The target is a DUF6894 domain-containing protein, possibly a single domain of it, from bacteria of the Rhizobium/Agrobacterium group. Its site is made mostly of helices and loops, which offer both hydrophobic side chains and exposed backbone.

Target sequence: MVKYFLNVDLKDGFIPDTEGLDFLNLERATAEVISGMRDIIVEHIQQGETLALRAISITDDAGHLISIVTLADAVNGFLPGIKVSGLG

Starting minibinder, 91 residues: MSLKEIEKAYKKLKQLVENIFKQIEDFPELAEEFANIIAKLIKKVAKEMLKEAETEEEKEEIRRLIKKLINYAYDYLKEKYGIEGFKELFN

Predicted starting complex, target first:
Amino acid sequence: MVKYFLNVDLKDGFIPDTEGLDFLNLERATAEVISGMRDIIVEHIQQGETLALRAISITDDAGHLISIVTLADAVNGFLPGIKVSGLG
Amino acid sequence: MSLKEIEKAYKKLKQLVENIFKQIEDFPELAEEFANIIAKLIKKVAKEMLKEAETEEEKEEIRRLIKKLINYAYDYLKEKYGIEGFKELFN
Repeated sequence: MVKYFLNVDLKDGFIPDTEGLDFLNLERATAEVISGMRDIIVEHIQQGETLALRAISITDDAGHLISIVTLADAVNGFLPGIKVSGLG
Repeated sequence: MSLKEIEKAYKKLKQLVENIFKQIEDFPELAEEFANIIAKLIKKVAKEMLKEAETEEEKEEIRRLIKKLINYAYDYLKEKYGIEGFKELFN
């Protein structure tokens, strides 16, 4: 298990992750980040709200930047799981 | 699927497409990626609606509304972002 910190980069702010999460490896952490960003995108599409999210930066215990997952990465190839009422 | 239910689903789908237009306004460099999302959303919902339609009248109304929405999105994306390939996503 590897502890990674998932820091949120917004258009007008930054929210550091002070607790971290344990992952099997970087691939698993990246997949979780993409999944979470896509959930946020769906929510904003459904509510009609402006998306403030630019990226999530993945850092280690020492604060070293390991990876950046951008909004472009999350949007690329994305099929939103949105359903219209009455169709399931 | 009744004609009333078709109209309700169409209005919801149109609102979702317009909400995506709002995302493009904040991230115009991602306009083509969001256009792909719009096309995939329209195709997915159209397929689901046609599957639930019971009569040819219902299917014809679904096709009419979906074509109208595709043309609406095409005009918006072309005029605001110069995207001319949007309709090709619906082959």

No binding experiment supports what follows: structures and outcomes alike are predictions. Each trial makes a substitution in the parent, the best design up to that point, and is compared with it.

## Trial 1: F34Y

Binder F34, in helix 2, rests against target V75. What does adding a hydroxyl do?

The modelled interaction gets stronger, and F34Y joins the parent. Tyrosine keeps the V75 contact, while binder Q23 moves its hydrogen bonding from the backbone of target E49 and L51 to that of I41, and binder D26 bonds to the L51 backbone. The benefit may come from this adjustment across the interface.

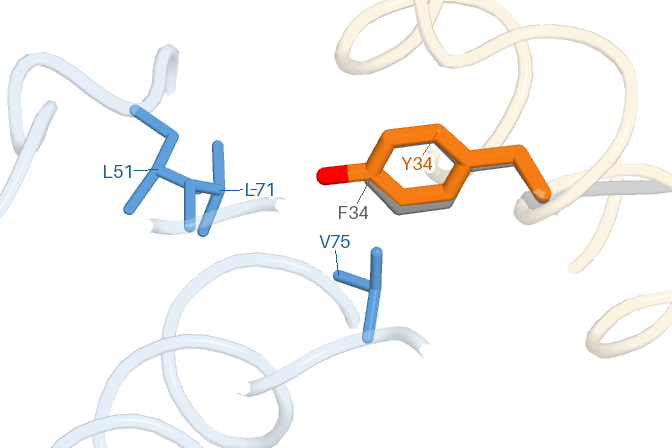
F34Y beside target L51, L71 and V75, with the old side chain gray, the new one orange and target residues blue. These views use one predicted model apiece and draw its polar contacts as dashes; the text goes by what most predictions agree on, which may be fewer bonds.

## Trial 2: L30D

In a binder loop, L30 touches target L71 and A72. How does aspartate fare here?

The modelled interaction becomes much weaker, so L30 stays. No reliable arrangement of the complex emerges, leaving no contacts to interpret. A likely cause is the cost of putting a charge against a nonpolar patch.

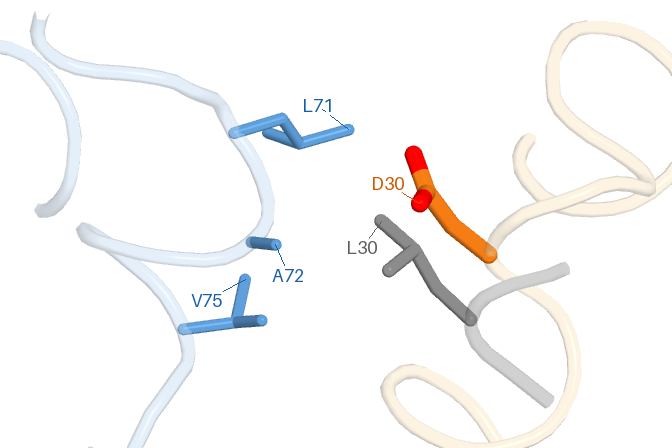
L30D with target L71, A72 and V75.

## Trial 3: K12E

Binder K12, in helix 1, lies against target V84. What follows from reversing its charge?

A much stronger modelled interaction results, and K12E is carried forward. Glutamate hydrogen-bonds to the backbone and side chain of target S85, and binder E48 now reaches target L87 and G88. The new bonds probably help anchor this terminal stretch of the target.

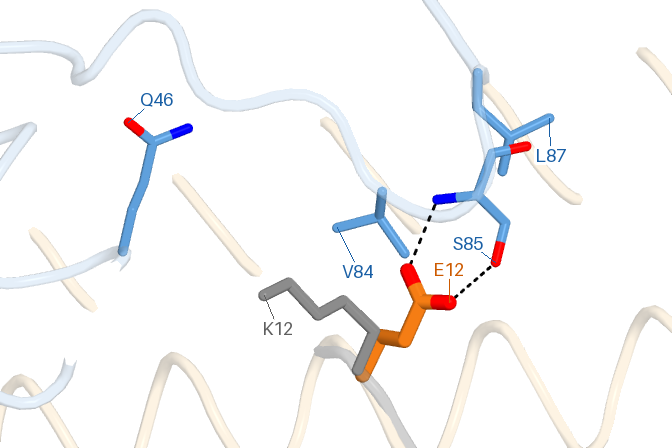
K12E with target Q46, V84, S85 and L87.

## Trial 4: N19Q

From helix 1, binder N19 hydrogen-bonds to the backbone of target I45 and touches I45 and G48. What if its amide sits one carbon farther out?

The modelled interaction weakens sharply, and the parent keeps N19. Glutamine still meets I45 but loses the hydrogen bond and the G48 contact. Asparagine's shorter reach seems to place the amide where the backbone can use it.

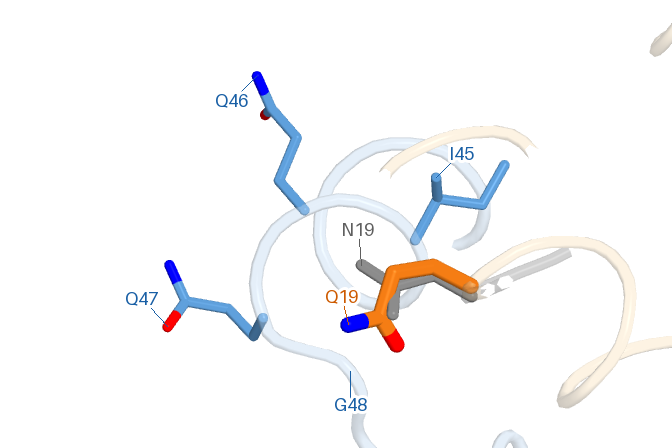
N19Q with target I45, Q46, Q47 and G48.

## Trial 5: M49R

Binder M49, in helix 2, contacts target L87. How does arginine compare?

It weakens the modelled interaction and is dropped. Arginine retains the L87 contact and bonds to the backbone of target S85, but hydrogen bonds vanish between binder D26 and target K11 and L51, and between binder K44 and target I82. Those losses, perhaps together with a charge beside leucine, may outweigh the gain.

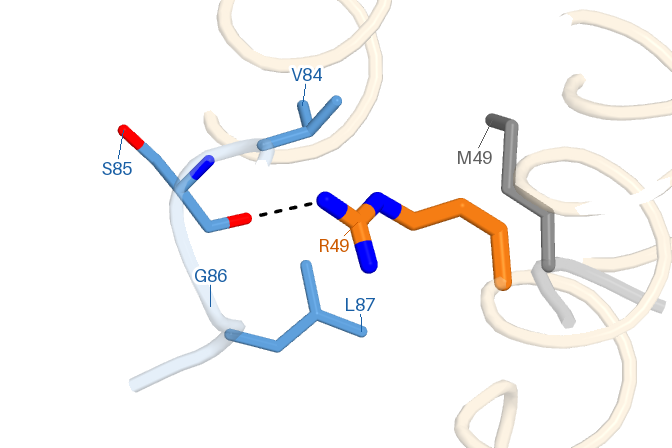
M49R with target V84, S85, G86 and L87.

## Trial 6: L30I

Binder loop residue L30 sits against target L71 and A72. Does it matter where its side chain branches?

The modelled interaction is about the same with isoleucine, and L30 remains. Both target contacts persist. Taken with the aspartate result, this suggests that nonpolar character matters more here than exact shape.

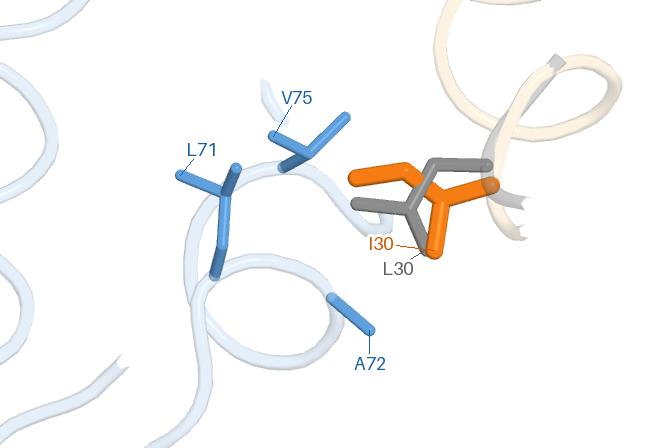
L30I with target L71, A72 and V75.

## Trial 7: I37M

In the parent, helix 2 residue I37 touches target V75 and P80. What does an unbranched methionine change?

The modelled interaction strengthens, and I37M enters the parent. Methionine holds those contacts and also reaches target F78. Its longer, more flexible side chain probably fits this hydrophobic surface more closely.

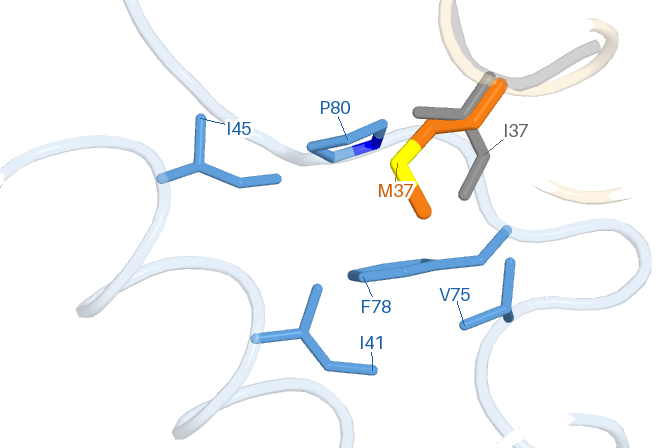
I37M with target I41, I45, V75, F78 and P80.

## Trial 8: F27Y

Binder loop residue F27 nestles among target K11, L51, L53, R54 and L71. What happens when this ring gains a hydroxyl?

The modelled interaction holds roughly level, so F27 stays. Tyrosine hydrogen-bonds to the backbone of target L51 and L53 but gives up close packing with L53 and R54, and binder K22 loses its bond to target G48. Gains and losses appear to cancel.

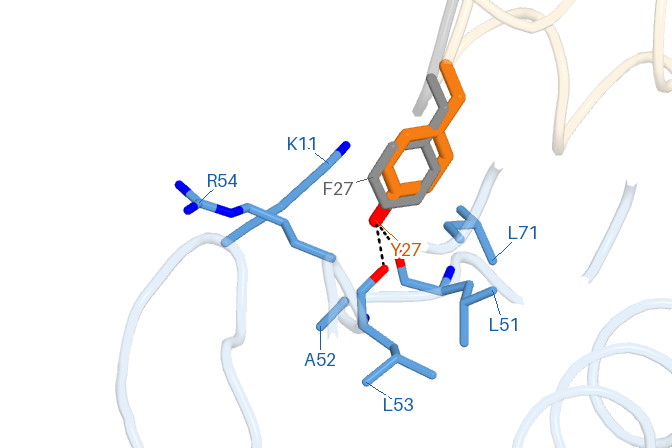
F27Y with target K11, L51, A52, L53, R54 and L71.

## Trial 9: Y34I

Binder Y34 lays its ring against target V75 from helix 2. What is the effect of isoleucine?

The modelled interaction gets weaker, and Y34 is retained. Isoleucine only grazes V75, and the bonds that arrived with tyrosine, from binder Q23 to target I41 and binder D26 to target L51, disappear. The ring's reach may support both the local contact and the seating of helix 1.

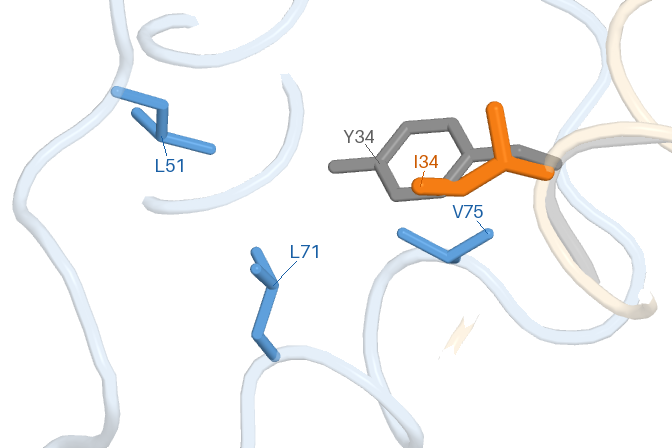
Y34I with target L51, L71 and V75.

## Trial 10: V45F

Binder V45, in helix 2, meets target V84. How does a much larger hydrophobic residue do?

There is little change in the modelled interaction, and the parent keeps V45. Phenylalanine spreads over target K83, V84, L87 and G88, but binder K44 loses its bond to target I82, and binder E48 leaves G88. Wider coverage seems to be offset by the disturbance to neighbors.

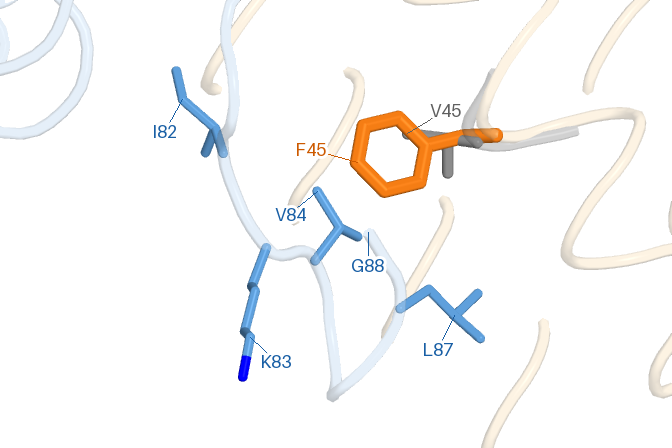
V45F with target I82, K83, V84, L87 and G88.

## Trial 11: Q23W

In helix 1, binder Q23 bonds to the backbone of target I41 and touches L51. What does tryptophan do in this space?

A weaker modelled interaction follows, so Q23 stays. Tryptophan contacts target I41, H44, I45, T50, L51 and L71 and bonds to the E49 backbone. However, the I41 bond goes, binder D26 loses its bond to L51, and binder F27 parts from target L51 and R54. The bulky ring probably crowds out interactions worth more than its own.

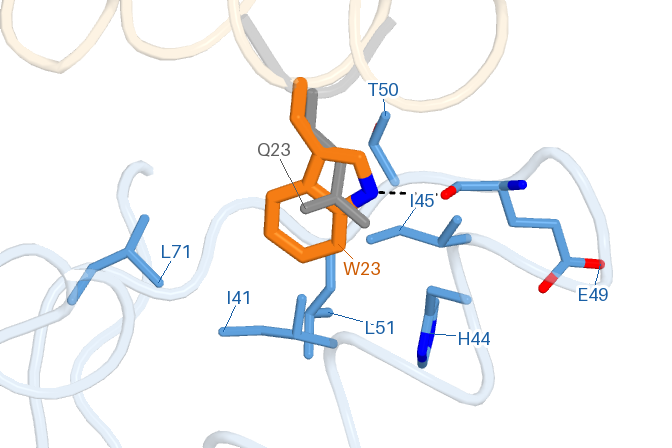
Q23W with target I41, H44, I45, E49, T50, L51 and L71.

## Trial 12: L30I with M37

Binder loop residue L30 still touches target L71 and A72. Does isoleucine behave differently now that the parent carries M37?

Again the modelled interaction is essentially unchanged, and leucine is kept. Isoleucine preserves both contacts, although binder M37 slips away from target V75. Either isomer apparently suits this patch.

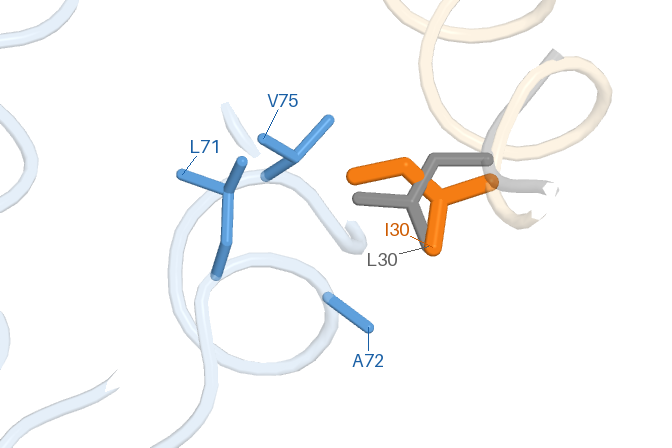
L30I beside target L71, A72 and V75.

## Trial 13: E12H

Binder E12, in helix 1, hydrogen-bonds to the backbone and side chain of target S85. What if histidine takes its place?

The modelled interaction stays comparable, and E12 remains. Histidine also bonds to both parts of S85 and touches target V84, while binder K44 loses its bond to target I82. The earlier benefit of K12E may therefore owe more to hydrogen bonding, or to removing lysine, than to negative charge.

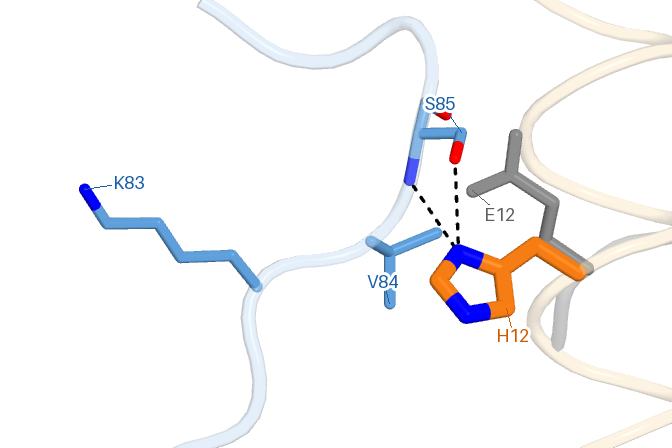
E12H with target K83, V84 and S85.

## Trial 14: F27W

The ring of binder loop residue F27 contacts target K11, L51, L53, R54 and L71. How does a larger ring compare?

Tryptophan leaves the modelled interaction much as it was and is not adopted. It adds target A52 and trades packing against L51 for a bond to its backbone, while binder K22 and Q23 lose their respective bonds to target G48 and I41. The position seems to accommodate different aromatic rings through such exchanges.

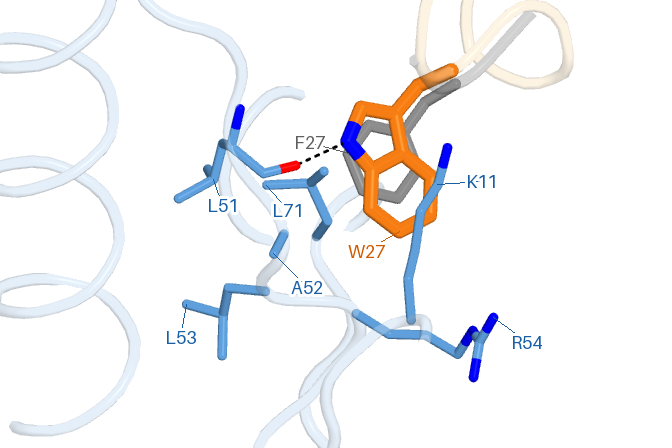
F27W with target K11, L51, A52, L53, R54 and L71.

## Trial 15: K40E

Binder K40, in helix 2, leans on target L79. What does the opposite charge bring?

The modelled interaction hardly shifts, and K40 stays. Glutamate makes only glancing contact with L79, which suggests that neither this contact nor the sign of the charge contributes much.

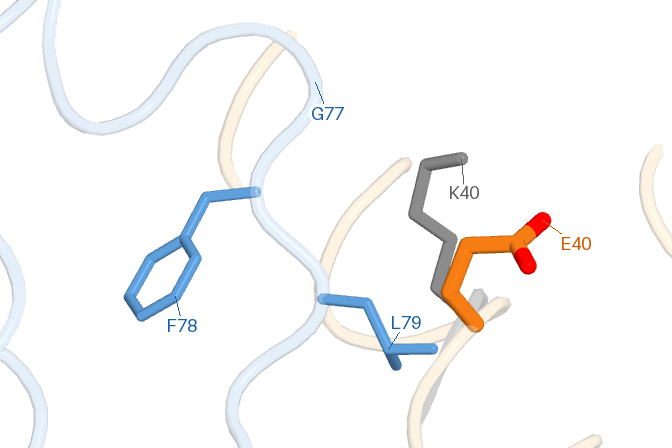
K40E with target G77, F78 and L79.

## Trial 16: K22R

From helix 1, binder K22 hydrogen-bonds to the backbone of target G48. Does the type of positive group matter?

With arginine the modelled interaction is about equal, so K22 is retained. The G48 bond survives and a contact with target E49 appears, without a salt bridge. Either side chain can apparently serve as the donor.

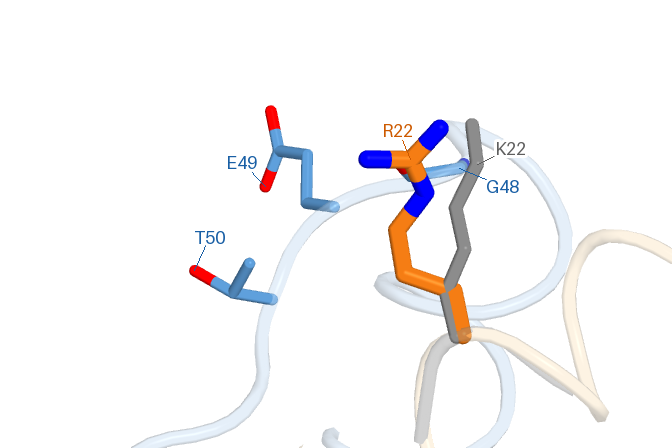
K22R with target G48, E49 and T50.

## What the predictions favor

The best design overall is K12E+F34Y+I37M. Its modelled interaction is much stronger than that of the start, and its interface is predicted with confidence.

Final sequence: MSLKEIEKAYKELKQLVENIFKQIEDFPELAEEYANMIAKLIKKVAKEMLKEAETEEEKEEIRRLIKKLINYAYDYLKEKYGIEGFKELFN

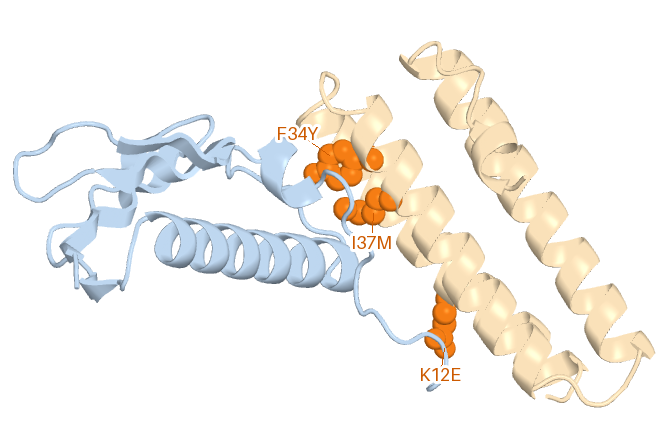
The whole final complex, with the target pale blue, the binder pale orange and the side chains of K12E+F34Y+I37M as orange spheres.

The predictions favor a binder that covers the target's hydrophobic surface with well-fitted side chains. That means an aromatic ring at binder position 27 near target L51 and L71, leucine or isoleucine at 30 against target L71 and A72, tyrosine at 34 over target V75, and methionine at 37 reaching target F78 and P80.

Around this surface, they favor polar groups that meet the target's backbone: glutamate or histidine at binder position 12 for target S85, asparagine at 19 for target I45, and glutamine at 23 for target I41. Binder D26 also forms a salt bridge with target K11, though no trial tests it directly. Binder positions 22, 40 and 45 tolerate the alternatives tried, without clear benefit.

The predictions argue against aspartate at binder position 30, arginine in place of methionine at 49, a longer amide at 19, isoleucine at 34 and a bulky ring at 23. A side chain that touches more of the target offers no assured gain, especially when its neighbors lose contacts in exchange.